# A minibinder interface on Pelistega indica lysozyme

The target was a lysozyme from Pelistega indica, or possibly one domain of it. Lysozymes cleave the peptidoglycan of bacterial cell walls.

Target sequence: MTHQTAVATSAEGIKFISRWEGFSAKPYRDVVGVPTIGFGATYYPNGKRVTLNDAPITKEQGIELLKHTVQDFEDAVNTYVTVTLNQNQFDAIVSFAYNVGIEAFKKSTLLKLLNKGQPYAAAQEFLKWNKAGGKSIAGLSNRRKAEKELFLR

Starting binder, a 91-residue miniprotein: MTEEEKKELFDKLFDLVMSAIEAAGDDEEPEKFVKAMKDIAKKYGLEGLLDALDSLDDILKQAHKEGYPLEAIQDRAAKIINKIKEYIEKQ

Here is the predicted structure of the unmutated complex.
């Protein structure tokens, strides 16, 4: 076995994402008014969207829901990354795409450098994604540093 | 509003958001910072911000109730910060 190609988020990767997303047992509205639950899910595995009247879930149910929710982001990574990723790289990039969104990921210099076979330059790009309103946010900086560390592990 | 006035207003609201987040993480009174932001929004005729500030208030209450780590609170608030910035820039 020469080089392992990762195409799905590992259990450790799911745990990593859950650490940064925080957990909500009860549904709430996100910043654009979308009902959300658990670790950022807006729909359930059966395809139904979250509603504000839905029953609370446990953290364990939230983890299972997160495994399903990240599939859209796994699909995006598998579609747009044209180079082989090891498991740590895959998990870090899914975490990044989950947080910044698929469209931002698609347009990122991170993705461009990764696809040029420049993974160390791509790793530095994580650190640039640390702002809101043009101002640095410590929590975003910390997450980006952790994602970079995971990517390079 | 001039571009300088927009920047000063956003900087003030940003500082209040960050103060509210810190208070929520320290189990203090984040509500006073959200109220201050709402008062500012009303004073400047920026009632379009009130929905975003209600969302922030909900995030802070939930973070207190669920015991969110500070980074998770900041991550969720980042989208609200972006919404506030975008609204002010349109004025």
């Amino acid at each position: 076995m020469t080089h392992q190609t990762a195409v799905a988020t590992s259990a450790e990767g799911i745990k990593f994402i859950s650490r940064w997303e925080g957990f909500s047992a009860k549904p709430y509205r996100d910043v654009v008014g979308v009902p959300t639950i658990g670790f950022g899910a807006t729909y359930y595995p059966n395809g139904k969207r979250v509603t504000l009247n839905d029953a609370p879930i446990t953290k364990e149910q939230g983890i299972e829901l997160l495994k399903h929710t990240v599939q859209d982001f796994e699909d995006a990574v598998n579609t747009y990354v044209t180079v082989t990723l090891n498991q740590n790289q895959f998990d870090a990039i899914v975490s990044f795409a989950y947080n910044v969104g698929i469209e931002a990921f698609k347009k990122s210099t991170l993705l461009k450098l990764l696809n040029k076979g420049q993974p160390y330059a791509a790793a530095q790009e994580f650190l640039k994604w640390n702002k809101a309103g043009g101002k640095s946010i410590a929590g975003l900086s910390n997450r980006r540093k952790a994602e970079k560390e995971l990517f390079l592990r | 509003m001039t571009e300088e006035e927009k920047k000063e207003l956003f900087d003030k609201l940003f500082d209040l958001v960050m103060s509210a987040i810190e208070a929520a993480g320290d189990d203090e009174e984040p509500e006073k910072f959200v109220k201050a932001m709402k008062d500012i929004a009303k004073k400047y005729g920026l009632e379009g911000l009130l929905d975003a500030l209600d969302s922030l208030d909900d995030i802070l209450k939930q973070a207190h109730k669920e015991g969110y780590p500070l980074e998770a609170i900041q991550d969720r608030a980042a989208k609200i910060i972006n919404k506030i910035k975008e609204y002010i820039e349109k004025q």

The site on the target took in the stretch from Arg19 to Gly33, the loop and helix running from Ala132 to Arg143, and neighbors such as Asn99. The binder met it mainly through helix 4, with support from helix 1, helix 3 and the loop before helix 4. All structures and outcomes here came from computational prediction, not from experiments. Each step made replacements in the best design so far and was compared with it.

## The Lys135 loop and the polar patch at Glu21

Step 1 combined F14L and D75E. The binder's Phe14, in helix 1, rested against the target's Lys135 and Ile137. Asp75, in helix 4, formed a salt bridge with the target's Arg143 and a hydrogen bond to Asn99, but lay close to the like charge of Glu21. The variant was predicted to bind far more weakly and could not be placed reliably on the target. Leucine may have covered less surface, or the longer acid may have worsened the repulsion.

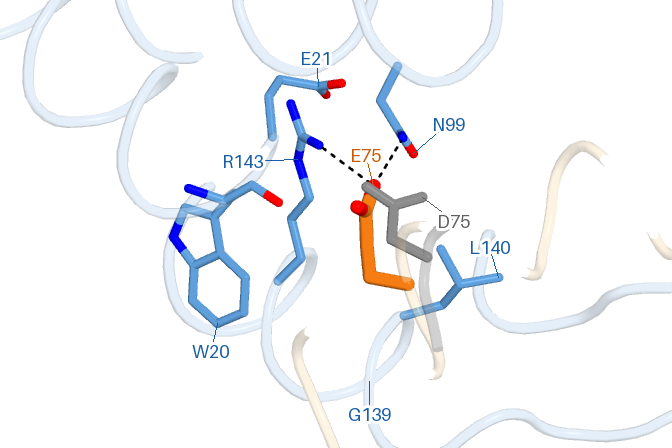
D75E near the target's Glu21, Asn99 and Arg143, with the old side chain in gray, the new one in orange and target residues in blue. These views use one predicted model apiece and draw its polar contacts as dashes; the text goes by what most predictions agree on, which may be fewer bonds.

Step 2 paired F10R with I81A. Phe10, in helix 1, lay against the target's Gly133 and Lys135, and Ile81, in helix 4, against its Ala132. The predicted effect was strongly negative, with no dependable binding arrangement. Both replacements removed hydrophobic surface, and arginine could also have been repelled by the target's Lys135.

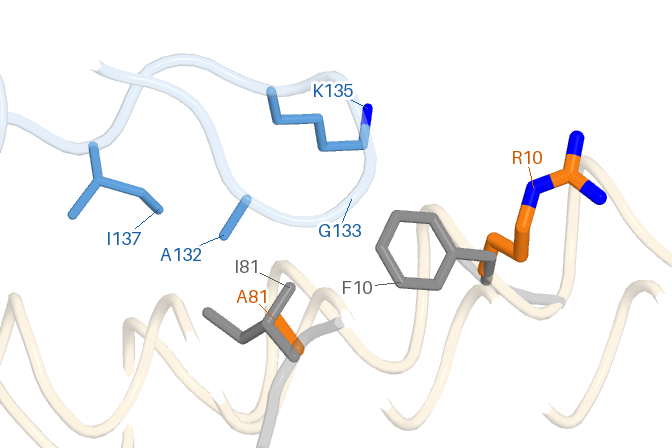
F10R and I81A, overlaid on the earlier design's pose, with the target's Ala132, Gly133, Lys135 and Ile137.

Step 3 made D75N alone, changing the aspartate that sat among the target's Glu21, Asn99 and Arg143. It was predicted to boost binding and was carried forward. Asn75 gave up the old contacts and hydrogen-bonded to the backbone of the target's Gly139. The binder's Ser55 gained a hydrogen bond to the Asp30 backbone, and Ile59 and Ala78 settled against Tyr28 and Leu140, although Lys83 lost its bond to the Val31 backbone. Removing a negative charge beside Glu21 was apparently worth more than the salt bridge.

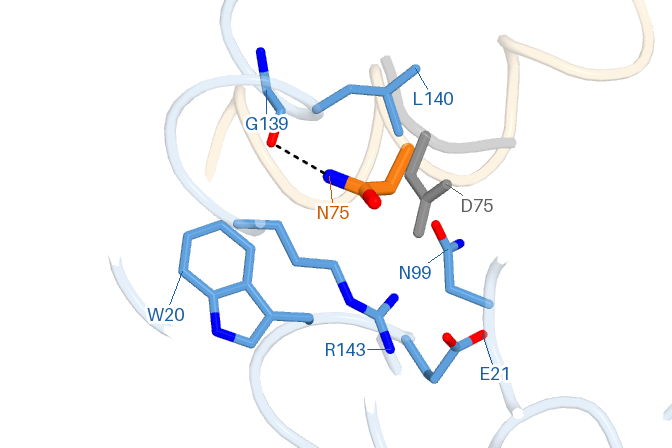
D75N among the target's Glu21, Asn99, Gly139 and Arg143.

## The stretch from Glu21 to Arg29

Step 4 introduced R76V and I81L, both in helix 4. Arg76 hydrogen-bonded to the backbone of the target's Glu21 and leaned on Tyr28, while Ile81 touched Ala132. The result was a poorer predicted binder. Val76 only grazed Glu21, whereas Leu81 kept the Ala132 contact. The binder's Asn75 gained a bond to Arg143, but Gln62 lost its bond to Ser24 and Lys79 left Val31. Valine's short reach and lack of a side-chain hydrogen-bond donor offered a plausible explanation, though leucine may have contributed.

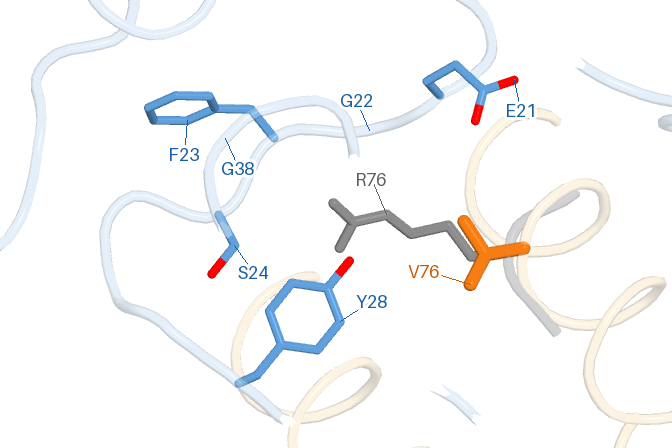
R76V beside the target's Glu21, Phe23 and Tyr28.

Step 5 brought together D58N and Y68K. Asp58, in helix 3, just brushed the target's Tyr28 and Arg29. Tyr68, in the loop, covered the target's Gly22 and Phe23 and hydrogen-bonded to the backbone of Phe23 and Ser24. Predicted binding was essentially unchanged, and neither replacement was kept. Asn58 skimmed Tyr28, and Lys68 traded the tyrosine's contacts for a position near the target's similarly charged Lys59. The binder's Ser55 and Ile59 also lost their contacts with Asp30 and Tyr28. The contacts did not explain why these losses cost nothing.

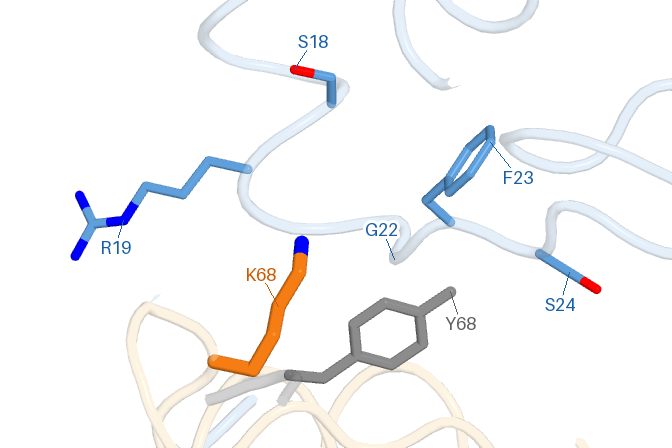
Y68K beside the target's Gly22, Phe23 and Ser24.

## Helix 4 along Ala132 to Asn142

Step 6 combined F14Y and Q74E. Phe14 lay on the target's Lys135 and Ile137, and Gln74, in helix 4, touched Ile137 and hydrogen-bonded to the Gly139 backbone. This variant was predicted to bind more tightly and became the best design so far. Tyr14 kept both ring contacts, and Glu74 kept the backbone bond while packing against Gly139. The binder's Glu71 gained a salt bridge with the target's Arg19, and Asn75 a hydrogen bond to Arg143. An added acid may have suited this generally basic region, but the two replacements could not be credited separately.

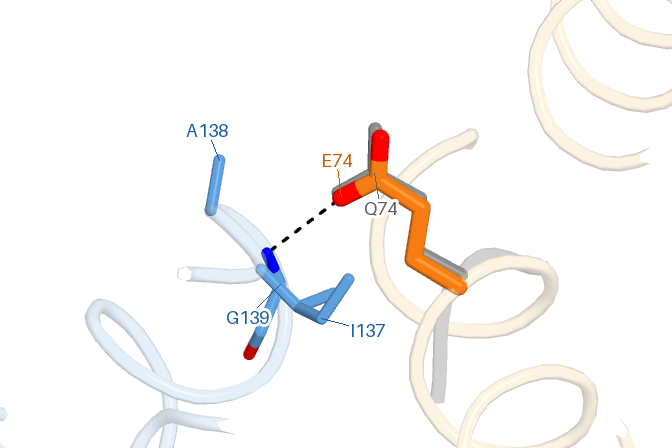
Q74E next to the target's Ile137, Ala138 and Gly139.

Step 7 made A78S, in helix 4, where alanine's methyl group met the target's Leu140. The replacement was predicted to diminish binding. Ser78 still touched Leu140, so the contacts alone gave no reason. A hydroxyl probably fitted poorly against a nonpolar side chain, and serine also favors helices less than alanine does.

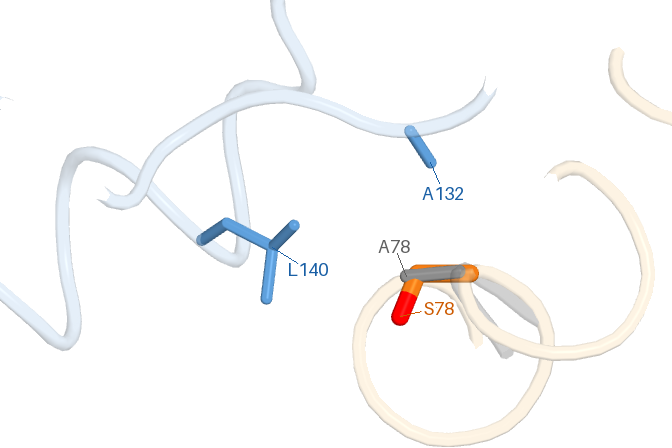
A78S with the target's Ala132 and Leu140.

Step 8 made N82P, further along helix 4. Asn82 rested on the target's Ala132 and hydrogen-bonded to the backbone of Gly133. The variant was a far poorer predicted binder. Pro82 kept the packing but not the bond. The binder's Phe10 came off Gly133, Tyr14 came off Ile137, and Asp58 lost a salt bridge with Arg29, while Asn75 picked up bonds to Glu21 and Asn99. Proline lacks the backbone NH that a helix relies on, so it likely distorted helix 4 and shifted the wider interface.

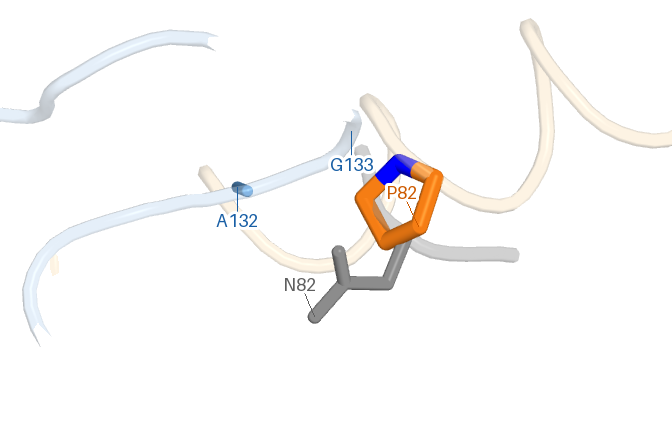
N82P beside the target's Ala132 and Gly133.

Step 9 paired E71Q with A78W. Glu71, early in helix 4, formed a salt bridge with the target's Arg19, hydrogen-bonded to Asn142 and packed against Trp20, Gly139 and Asn142. Ala78 faced Leu140. Predicted binding was much worse. Gln71 retained only Trp20, and Trp78 still met Leu140. The binder's Asn75 exchanged its Gly139 bond for one to Asn99, and Ser55 lost a bond to the Arg29 backbone. The bulky indole may have pried the helix away, and the lost charge may also have mattered.

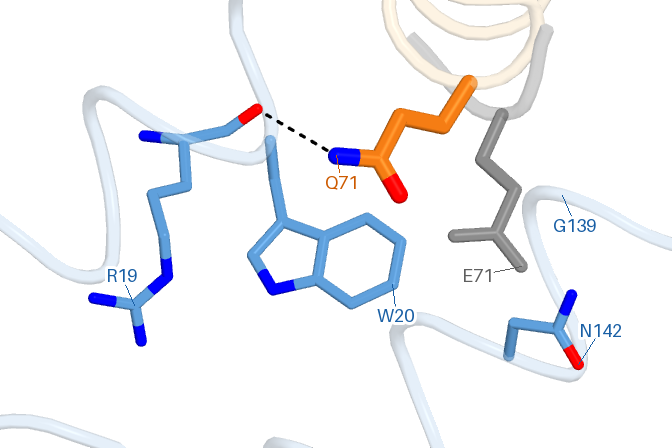
E71Q among the target's Arg19, Trp20, Gly139 and Asn142.

Step 10 introduced E74Q and K79L. Glu74 packed on the target's Gly139 and bonded to its backbone, and Lys79, also in helix 4, lay along Val31. The predicted effect was negative. Gln74 kept the Gly139 contacts and added Ile137, and Leu79 stayed on Val31, but the binder's Asn75 lost its bond to Arg143. That bond had appeared with Glu74 in step 6, suggesting that the acid helped support it, though leucine's share was unknown.

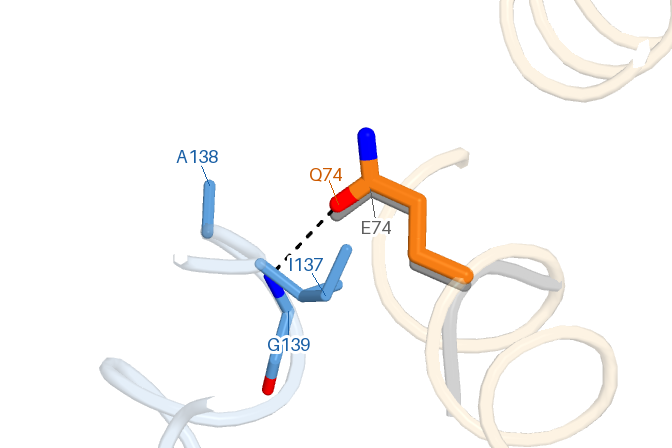
E74Q next to the target's Ile137, Ala138 and Gly139.

## Where helices 1 and 4 met Ala132 to Ile137

Step 11 combined D11E and I81P. Asp11, in helix 1, formed a salt bridge with the target's Lys135, and Ile81 touched Ala132. The pair was predicted to diminish binding sharply, and no convincing complex emerged. Since glutamate preserved the charge, another proline within helix 4 was the likelier cause.

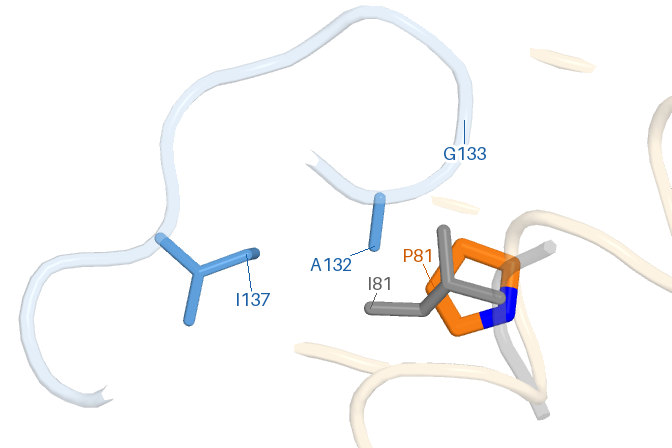
I81P near the target's Ala132, Gly133 and Ile137.

Step 12 made I80T and I81Q. These neighboring isoleucines in helix 4 packed against the target's Val31 and Ala132, respectively. The variant was predicted to bind far worse, and its position on the target was uncertain. Polar side chains probably weakened the hydrophobic packing, whether against the target or within the binder itself.

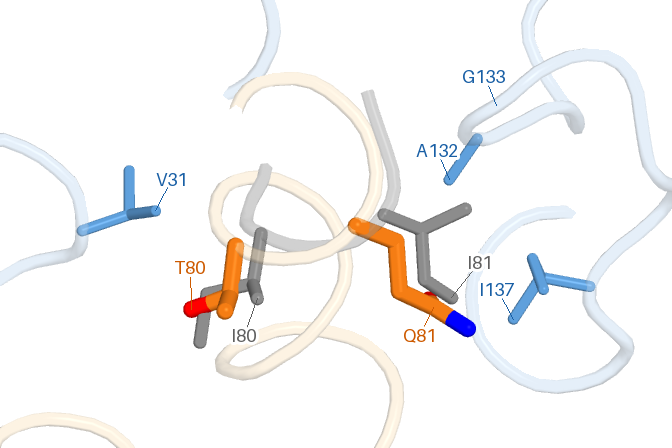
I80T and I81Q with the target's Val31, Ala132, Gly133 and Ile137.

Step 13 made Y14W alone, changing the ring that spanned the target's Lys135 and Ile137. The variant was predicted to bind more weakly. Trp14 stayed on Lys135 but no longer touched Ile137, suggesting that the larger ring could not lie across both.

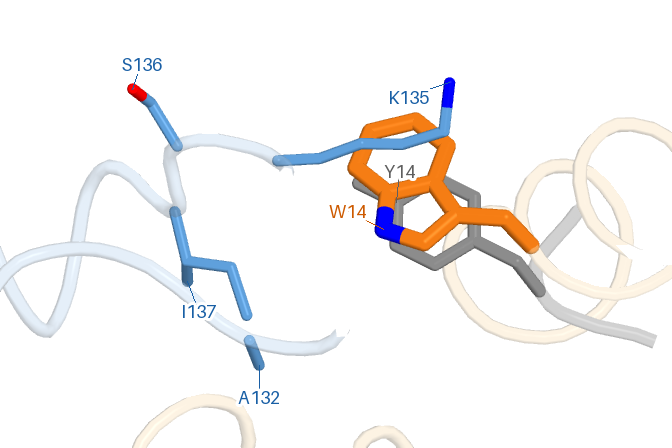
Y14W beside the target's Lys135, Ser136 and Ile137.

Step 14 paired Y14F with N82D. Tyr14 covered the target's Lys135 and Ile137, while Asn82 touched Ala132 and bonded to the Gly133 backbone. This was a poorer predicted binder. Phe14 and Asp82 reproduced all of those contacts, leaving the decline unexplained. A preference for tyrosine would have agreed with step 6, but the new charge at position 82 could equally have been responsible.

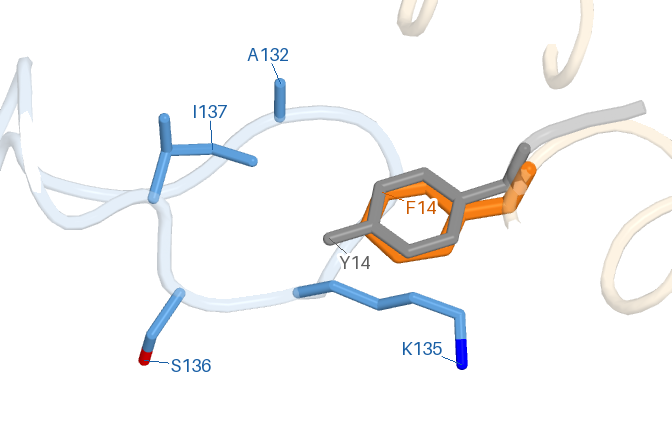
Y14F beside the target's Lys135, Ser136 and Ile137.

## The Phe23 loop and the Asp30 strand

Step 15 introduced Y68W and E71D. Tyr68 lay on the target's Phe23 and hydrogen-bonded to its backbone. Glu71 contacted Trp20, Gly139 and Asn142 and formed the salt bridge with Arg19. The predicted effect was positive, and both replacements were carried forward. Trp68 kept the Phe23 contacts and also covered Gly22, while Asp71 kept everything except the salt bridge. The binder's Glu66 gained packing on Phe23 and a bond to the Ala25 backbone, and Arg76 traded packing on Tyr28 for a salt bridge with Glu21. The broader ring and shorter acid may together have let this end of the binder sit closer.

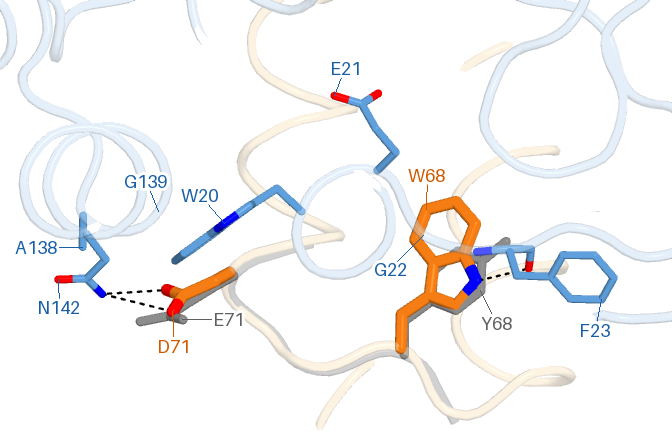
Y68W and E71D with the target's Trp20, Gly22, Phe23, Gly139 and Asn142.

Step 16 combined D51E and S55V, both in helix 3. Asp51 had no consistent contact with the target, and Ser55 hydrogen-bonded to the backbone of its Asp30. The variant was predicted to bind far more weakly, without a reliable docked position. Valine lacks the hydroxyl, and its branched side chain may have crowded the strand, although D51E was not tested separately.

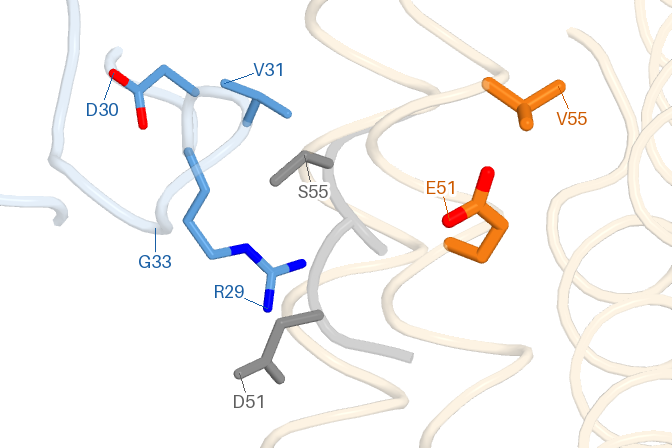
D51E and S55V, overlaid on the earlier design's pose, with the target's Arg29, Asp30, Val31 and Gly33.

## What the target favored

The best design overall came from step 15 and carried F14Y, Y68W, E71D, Q74E and D75N. It was a far better predicted binder than the starting design, with a confidently modelled interface.

Final sequence: MTEEEKKELFDKLYDLVMSAIEAAGDDEEPEKFVKAMKDIAKKYGLEGLLDALDSLDDILKQAHKEGWPLDAIENRAAKIINKIKEYIEKQ

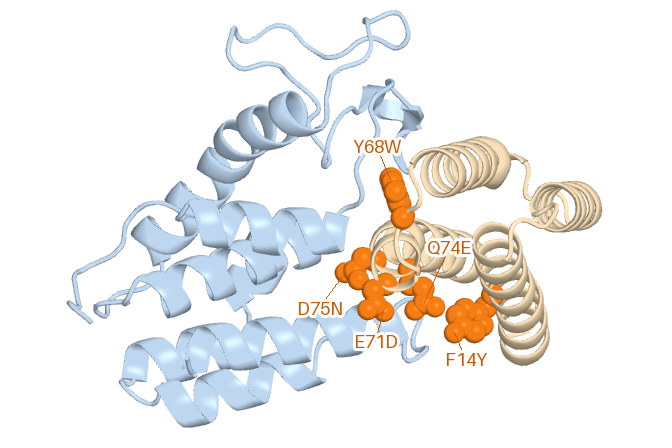
The final complex, with the target in pale blue, the binder in pale orange and side chains that differ from the start as orange spheres.

The predictions favored an intact helix 4 as the center of the interface. The clearest preferences, from single replacements, were neutral asparagine over aspartate at binder position 75, near the target's Glu21, and alanine over serine at 78, against Leu140. Paired replacements pointed more tentatively to acids at 71 and 74 beside Gly139, and a long, basic Arg76 reaching Glu21 and Tyr28. They also supported isoleucines at 80 and 81 against Val31 and Ala132, and Asn82 bonding to the Gly133 backbone.

On the flanks, the favored binder had Phe10, Asp11 and Tyr14 gathered around the target's Lys135, with the tyrosine also reaching Ile137. A small, polar Ser55 met the Asp30 backbone, and Trp68 covered Gly22 and Phe23, although step 5 suggested that a ring there was not essential.

The predictions argued against proline within helix 4, an acid at 75, serine at 78 and tryptophan at 14. With less certainty, they also disfavored bulk at 78, valine at 55 or 76, arginine at 10, and small or polar substitutes for the isoleucines at 80 and 81.